The target was a bacterial DUF3253 domain-containing protein.

Target sequence: MSDADDRIEIESITSPHHRQRVDRAKYMAMRDALLPVLPEAPPGITVAEAKAALLDHLSQDLFPGGEKAGWWLKAVQLDLEAKGIIARGNARPVRLYRCL

Starting antibody Fv, numbered sequentially along each chain: VH: QVQLVESGGGVVRPGRSLRLSCAASGFIVRRYEMNWVRQAPGKGLEWVAYINIGTNPAYYRDSVKGRFTISRDDSKNTLYLQMNSLRTEDTAVYYCARDDEYYLDNGDITTHMAVWGLGTTVTVSS VL: DIVMTQSPLSLSVTPGEPASISCRSSQSLLYTNGYSLLDWYLQKPGHSPQLLIYLASKRYSGVPDRFSGSGSGTEYTLKISRVEAEDVGVYYCMQGRGDTLTFGQGTKLEIK

Predicted structure:
Amino acid sequence: MSDADDRIEIESITSPHHRQRVDRAKYMAMRDALLPVLPEAPPGITVAEAKAALLDHLSQDLFPGGEKAGWWLKAVQLDLEAKGIIARGNARPVRLYRCL
Amino acid sequence: QVQLVESGGGVVRPGRSLRLSCAASGFIVRRYEMNWVRQAPGKGLEWVAYINIGTNPAYYRDSVKGRFTISRDDSKNTLYLQMNSLRTEDTAVYYCARDDEYYLDNGDITTHMAVWGLGTTVTVSS
Amino acid sequence: DIVMTQSPLSLSVTPGEPASISCRSSQSLLYTNGYSLLDWYLQKPGHSPQLLIYLASKRYSGVPDRFSGSGSGTEYTLKISRVEAEDVGVYYCMQGRGDTLTFGQGTKLEIK
Repeated sequence: MSDADDRIEIESITSPHHRQRVDRAKYMAMRDALLPVLPEAPPGITVAEAKAALLDHLSQDLFPGGEKAGWWLKAVQLDLEAKGIIARGNARPVRLYRCL
Repeated sequence: QVQLVESGGGVVRPGRSLRLSCAASGFIVRRYEMNWVRQAPGKGLEWVAYINIGTNPAYYRDSVKGRFTISRDDSKNTLYLQMNSLRTEDTAVYYCARDDEYYLDNGDITTHMAVWGLGTTVTVSS
Repeated sequence: DIVMTQSPLSLSVTPGEPASISCRSSQSLLYTNGYSLLDWYLQKPGHSPQLLIYLASKRYSGVPDRFSGSGSGTEYTLKISRVEAEDVGVYYCMQGRGDTLTFGQGTKLEIK
């Protein structure tokens, strides 16, 4: 595969002018594990609750033993927030939900 | 250096409106959850409202819901508090405050009002 | 709302002596892994508030180590091991556990 096919550009809601290219397979695996566990309405669930719910469904080939799952969850979260696909609820600590 | 400076306070009669501004320097307002906190003369601190990162709706204390609107203008790096239908009990010094994020061992994110502005005085009286 | 009650409301301390301020909440502020969503602020005379302690026990950047926080559940304490003249002001606890943030009524610290 070419470098363009192996990579995906991500944004960050907290760094709106920053772009980076990350591994597409890992990004998609994390995204596909995260989105189904998030409620579709606020206030949502905490990041730790989302991580716990998705870990057993995360590819062991791409995330052996859950290694780096925290980094990838944060990267995917911030990208999906920047794209308006997920959002933060009005709660403390931070809660996440899917935008409809 | 990180700084918050409020402005737009003044003396107004009940039922009137004011818009407070909070100009930020040394950081980008959109990157942080932002708060308004007020302090009536001789009284303690009272949280008023916050706006989170992104496009989420703001959150308000019950006594100001429907009258106050928190917002920001990313191009000006400025937080606002629009205060409509002002009442005498809204008389206070108004502070804006920036949350800093703290990441817990389990990945959760807590927020704490770490940076405070200088305050602007609102007086509502007949 | 979670009600925060501070004790004492006022204290006078000789310079160099310790001080202790209590804060009680109407509901538990305990979160996960031993964290409590309780912050302490100092408002010096004529100034805006400043964060001292977050998560019940963590000192914010630049806060001297003579300040310490402890407690869990519904009871929390701020201690100053040796009070200095610059510590004069009003101390507030604040809970971050509920939907709204609420402060204690404040404790005024004065030098004898």

None of these antibodies was made or tested; all structures and binding effects are predictions.

## Variant 1

The starting design, the first reference, received heavy-chain Ile28Thr/Pro57Leu/Thr110Leu. Ile28 had no lasting contact, Pro57 grazed target Asn90 and Tyr97, and Thr110 rested on target Pro93.

The predicted effect on binding was strongly favorable, and this became the reference. Leu57 settled against target Gly89 and Leu110 kept the Pro93 contact, while Thr28 stayed unengaged. The larger hydrophobic side chains may have fitted better, though no single mutation could be credited.

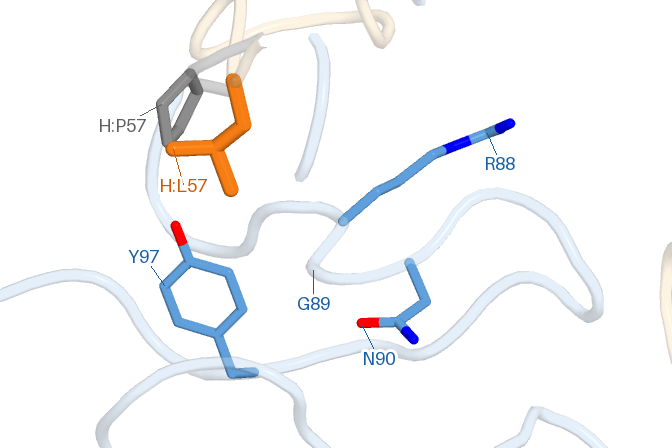
Heavy-chain Pro57Leu (old side chain gray, new orange) beside target Gly89, Asn90 and Tyr97 (blue). These views use one predicted model apiece and draw its polar contacts as dashes; the text follows the consensus of the predictions, so the two can differ.

## Variant 2

Next came heavy-chain Asn52Thr/Ile53Leu/Asn56Gly. Asn52 hydrogen-bonded to the target's Arg88 backbone, Ile53 touched target Ile13, and Asn56 had no stable contact in the reference.

Predicted affinity came out ahead, and these mutations were kept. Thr52 met target Asn90, Leu53 spanned target Ile13 and Arg88, and heavy-chain Thr55 and Leu57 reached target Ala87 and Pro42, respectively. The loop seemed to sit more snugly.

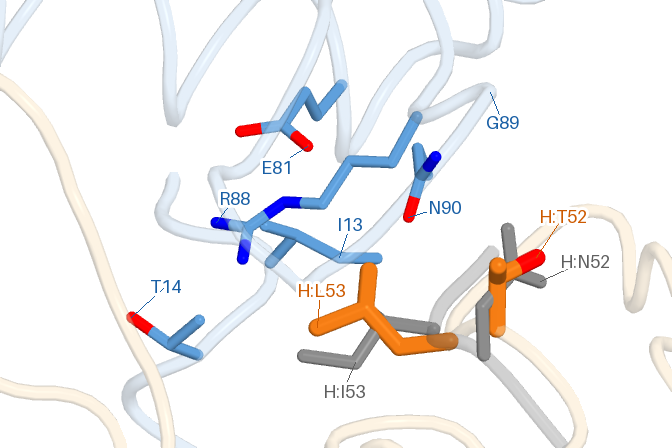
Heavy-chain Asn52Thr/Ile53Leu with target Ile13, Arg88 and Asn90.

## Variant 3

Heavy-chain Thr52Glu/Leu57Gln/Tyr59Ser replaced residues that together covered target Pro42, Gly89, Asn90 and Tyr97.

The modelled interface became much weaker. Gln57 hydrogen-bonded to target Tyr97 and Glu52 reached target Gly89, but positions 57 and 59 both let go of that glycine. Polar replacements probably covered this patch poorly.

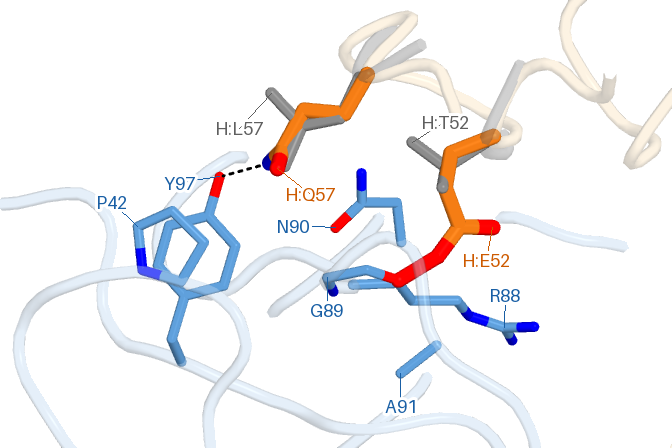
Heavy-chain Thr52Glu/Leu57Gln with target Pro42, Gly89 and Tyr97.

## Variant 4

Heavy-chain Thr55Ser/Leu57Asn/Leu110Thr altered the contacts with target Ala87, the Pro42, Gly89 and Tyr97 patch, and Arg92 and Pro93, respectively.

Predicted association seemed to deteriorate. Asn57 traded packing for hydrogen bonds to target Arg88 and Tyr97, Ser55 only brushed Ala87, and Thr110 lost Arg92. The new bonds apparently did not repay the lost packing.

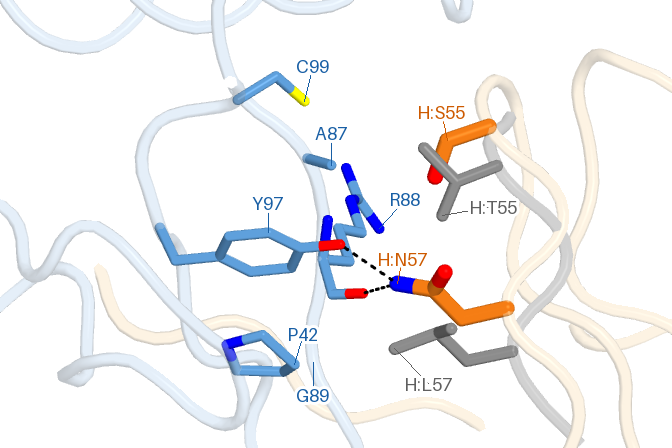
Heavy-chain Thr55Ser/Leu57Asn with target Ala87, Arg88 and Tyr97.

## Variant 5

Heavy-chain Tyr32His/Thr55Val changed a tyrosine with no lasting contact and a threonine lying against target Ala87.

This was probably the stronger binder, by prediction, and became the reference. Val55 kept the contact, and His32 made none. Swapping a hydroxyl for a methyl may suit the nonpolar alanine, although His32 could have contributed indirectly.

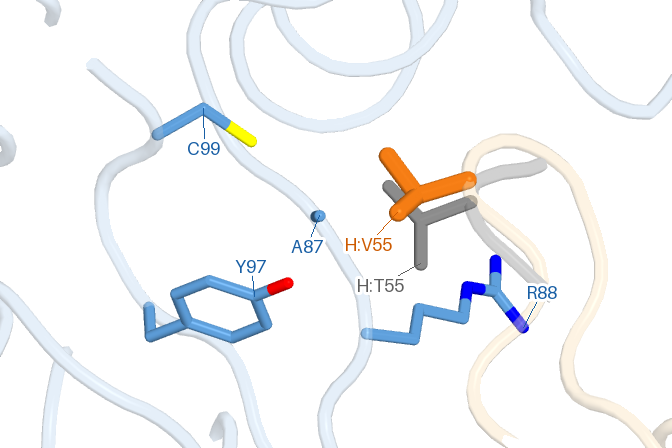
Heavy-chain Thr55Val beside target Ala87.

## Variant 6

In heavy-chain Arg30Phe/Leu53Phe/Leu57Val, the outgoing Arg30 grazed target Ile13, Leu53 touched target Ile13 and Arg88, and Leu57 covered its three-residue patch.

The computed effect on binding was strongly unfavorable. Phe30 made no stable contact, and the other two kept their partners, but heavy-chain Arg31 and Tyr50 lost their hydrogen bonds to the target backbone. The altered shapes may have displaced these neighbors.

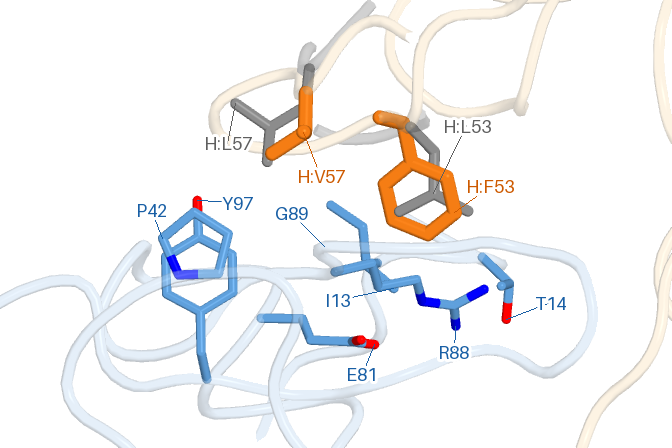
Heavy-chain Leu53Phe/Leu57Val with target Ile13, Pro42, Arg88 and Tyr97.

## Variant 7

Heavy-chain Arg31Tyr/Tyr50Ile/Val55Tyr followed. Arg31 hydrogen-bonded to the target backbone at Ser12 and Ile13, Tyr50 did so at Ala91, and Val55 touched target Ala87.

Predicted affinity fell far behind the reference. Tyr55 additionally reached target Cys99, but all those hydrogen bonds vanished, as did the salt bridge from heavy-chain Glu33 to target Arg88. These polar losses likely outweighed the added packing.

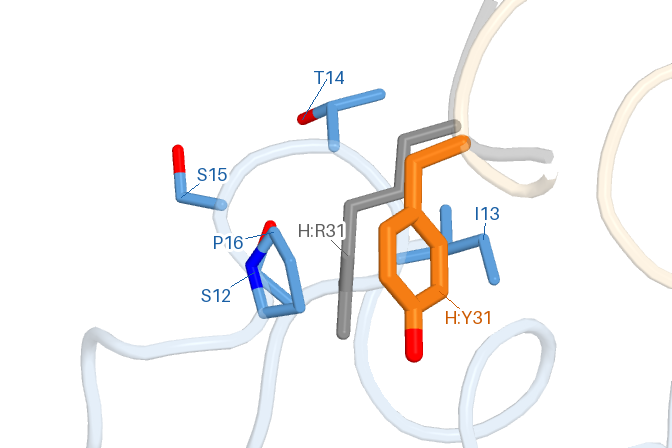
Heavy-chain Arg31Tyr with target Ser12 through Pro16.

## Variant 8

Heavy-chain Arg30Ser/Leu53Phe changed the arginine skimming target Ile13 and the leucine spanning target Ile13 and Arg88.

The modelled interface weakened. Ser30 was unengaged, Phe53 kept both partners, and heavy-chain Arg31 lost its bond to target Ser12. As in variant 6, either a ring at 53 or the loss of Arg30 may have unsettled it.

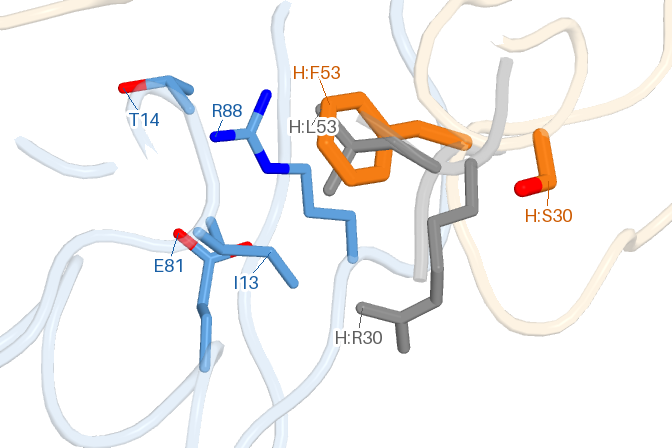
Heavy-chain Arg30Ser/Leu53Phe with target Ile13 and Arg88.

## Variant 9

Heavy-chain Leu53Ile/Leu57Pro restored two starting residues, replacing the leucines on target Ile13 and Arg88 and on target Pro42, Gly89 and Tyr97.

Predicted association appeared to deteriorate sharply. Ile53 held its contacts, but Pro57 missed Tyr97, and heavy-chain Val55 left target Ala87. Short, rigid proline may have lacked reach and reshaped the loop.

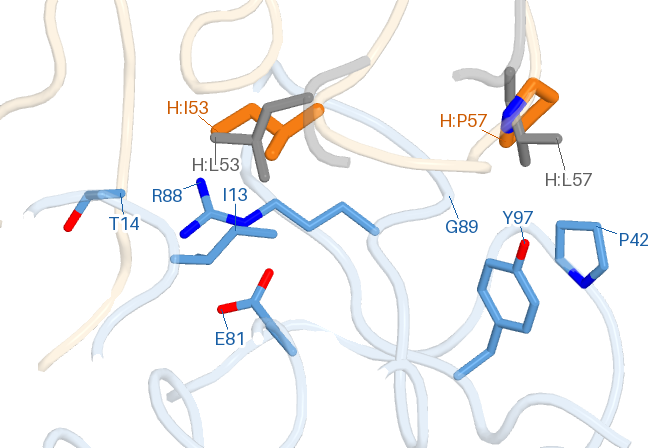
Heavy-chain Leu53Ile/Leu57Pro with target Ile13, Pro42 and Tyr97.

## Variant 10

Heavy-chain Tyr50Glu was paired with light-chain Gly96Tyr. Tyr50 touched and hydrogen-bonded to target Ala91, while Gly96 skimmed target Arg92.

The variant was predicted to bind about as well as the reference, which was retained. Glu50 formed a salt bridge with target Arg92, which Tyr96 only brushed, while heavy-chain Glu33 lost its bridge to target Arg88. Gains and losses plausibly cancelled.

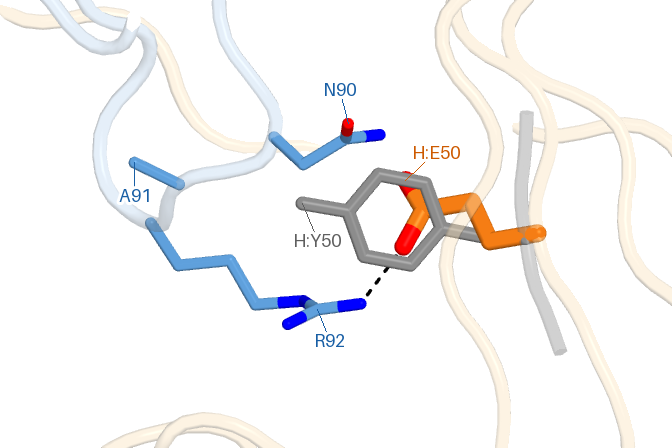
Heavy-chain Tyr50Glu with target Ala91 and Arg92.

## Variant 11

Heavy-chain Ile109Tyr came with light-chain Tyr31Ser/Thr100Asp. Ile109 nestled against target Val47 and Val94, Tyr31 lay on target Pro93, and Thr100 had no stable contact.

The predicted effect on binding was very unfavorable. Tyr109 added target Gln77, but neither new light-chain residue engaged, and heavy-chain contacts with target Asn90 and Ala91 slipped. Removing an aromatic ring from the proline's surface was one likely cost.

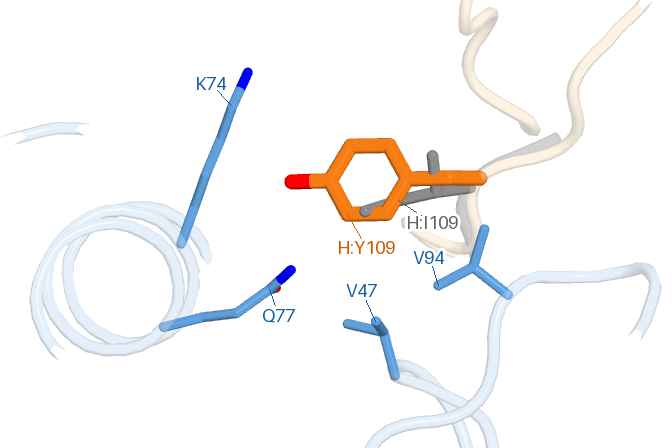
Heavy-chain Ile109Tyr with target Val47, Gln77 and Val94.

## Variant 12

Heavy-chain Arg31Lys/Thr52Gly/Leu57Ser replaced two residues bonded to the target backbone, at Ser12, Ile13 and Arg88, plus the leucine over target Gly89.

Computed affinity came out far behind. Lys31 lay along target Thr14 to Pro16 without hydrogen bonds, while Gly52 and Ser57 disengaged. Positive charge alone apparently could not reproduce arginine's bonding, and the small residues probably lacked reach.

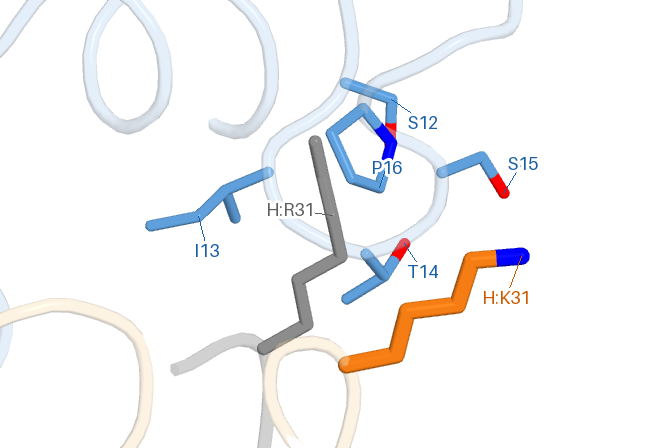
Heavy-chain Arg31Lys with target Ser12 through Pro16.

## Variant 13

Heavy-chain Leu57Arg/His112Ala joined light-chain Thr32Ser. Only Leu57 had lasting contacts, with target Pro42, Gly89 and Tyr97.

The predicted interface became weaker. Arg57 kept Pro42 and hydrogen-bonded to Gly89 but lost Tyr97, while Ala112 grazed target Arg92 and Ser32 stayed clear. A charge may be costly on this largely nonpolar patch.

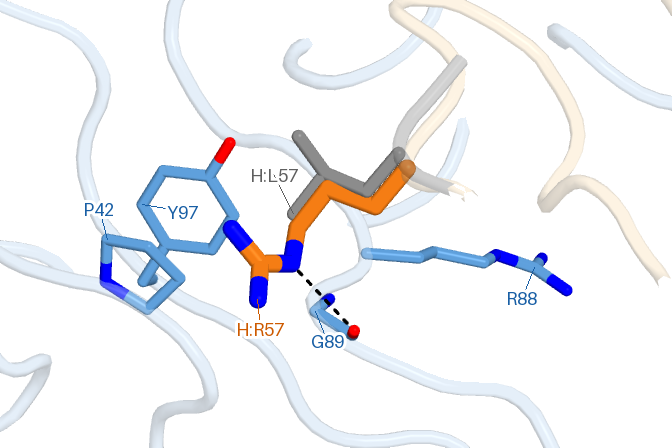
Heavy-chain Leu57Arg with target Pro42, Gly89 and Tyr97.

## Variant 14

Heavy-chain Leu57Phe/Thr111Ser accompanied light-chain Tyr31Leu. Leu57 covered its usual patch, Thr111 skimmed target Ala91 and Arg92, and Tyr31 rested on target Pro93.

Modelled association seemed to worsen. Leu31 kept Pro93, but Phe57 merely brushed target Arg88 and Tyr97, Ser111 disengaged, and heavy-chain Glu33 lost its salt bridge. The scattered losses suggested a shifted fit.

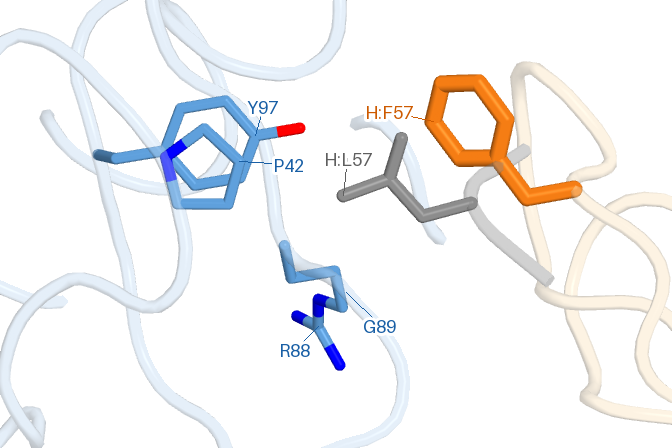
Heavy-chain Leu57Phe with target Arg88 and Tyr97.

## Variant 15

Heavy-chain Ile109Trp was combined with light-chain Thr100Tyr/Leu101Trp. Ile109 touched target Val47 and Val94, Leu101 touched target Arg92, and Thr100 was unengaged.

By prediction, this was probably a much weaker binder. Trp109 exchanged target Val47 for Lys74, Trp101 kept Arg92, and Tyr100 added nothing. Heavy-chain Asn106 also left target Ala48, suggesting that the bulky rings disturbed the fit.

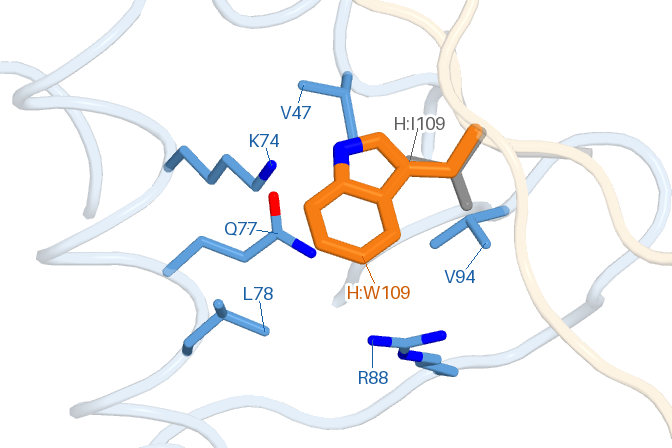
Heavy-chain Ile109Trp with target Val47, Lys74 and Val94.

## Variant 16

Heavy-chain Tyr50Phe/Leu57Phe changed the tyrosine bonded to target Ala91 and the leucine on target Pro42, Gly89 and Tyr97.

The predicted effect on binding was roughly neutral, and the reference stayed. Phe50 touched Ala91 without the hydrogen bond, and Phe57 kept Pro42 and Gly89. A new backbone hydrogen bond from heavy-chain Thr111 to target Ala91 may have compensated.

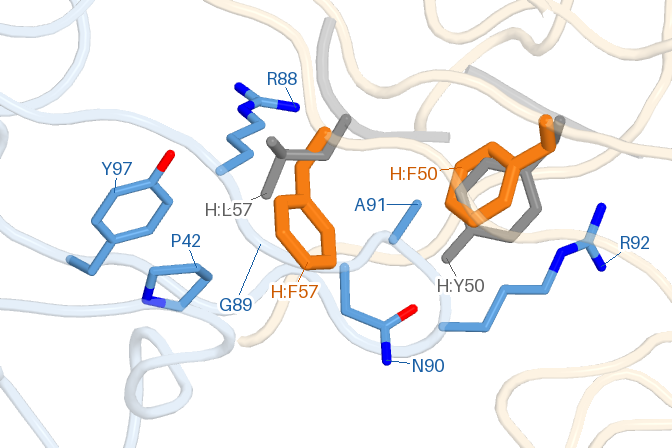
Heavy-chain Tyr50Phe/Leu57Phe with target Pro42, Gly89 and Ala91.

## What the predictions favored

Variant 5 was the best overall, with far better predicted binding than the start and a confidently modelled interface. It carried heavy-chain Ile28Thr/Tyr32His/Asn52Thr/Ile53Leu/Thr55Val/Asn56Gly/Pro57Leu/Thr110Leu.

Final sequence: VH: QVQLVESGGGVVRPGRSLRLSCAASGFTVRRHEMNWVRQAPGKGLEWVAYITLGVGLAYYRDSVKGRFTISRDDSKNTLYLQMNSLRTEDTAVYYCARDDEYYLDNGDILTHMAVWGLGTTVTVSS VL: DIVMTQSPLSLSVTPGEPASISCRSSQSLLYTNGYSLLDWYLQKPGHSPQLLIYLASKRYSGVPDRFSGSGSGTEYTLKISRVEAEDVGVYYCMQGRGDTLTFGQGTKLEIK

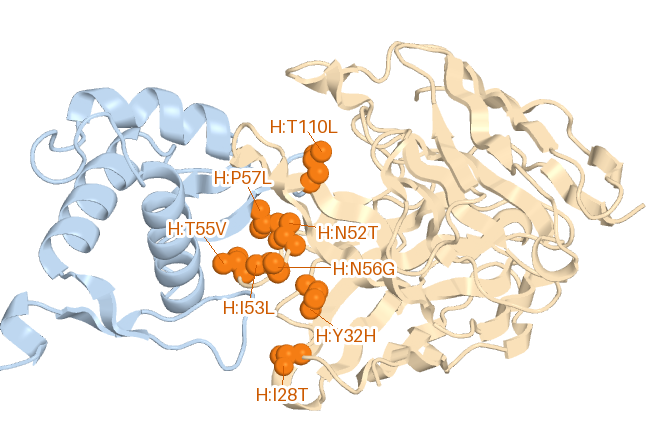
The final complex, with the target pale blue, the binder pale orange and the mutated side chains as orange spheres.

The predictions favored moderately sized, mostly hydrophobic side chains along target Ala87 to Val94: heavy-chain Thr52, Leu53, Val55, Leu57, Ile109 and Leu110, and light-chain Leu101. Heavy-chain Tyr59 and light-chain Tyr31 covered target Gly89 and Pro93, respectively.

Polar heavy-chain residues anchored this packing. Arg31 bonded to the target's Ser12 and Ile13 backbone, Glu33 and Glu101 paired with target Arg88, and Asp108 bonded to target Thr46 through Ala48.

Because mutations always came in groups, individual preferences remain inferences. On the heavy chain, position 50 tolerated glutamate or phenylalanine, and 57 tolerated phenylalanine in one of two settings. The predictions disfavored variants that replaced heavy-chain Arg31, put aromatic rings at 53, 55 or 109, or made 57 shorter, polar or charged, even when it gained a hydrogen bond.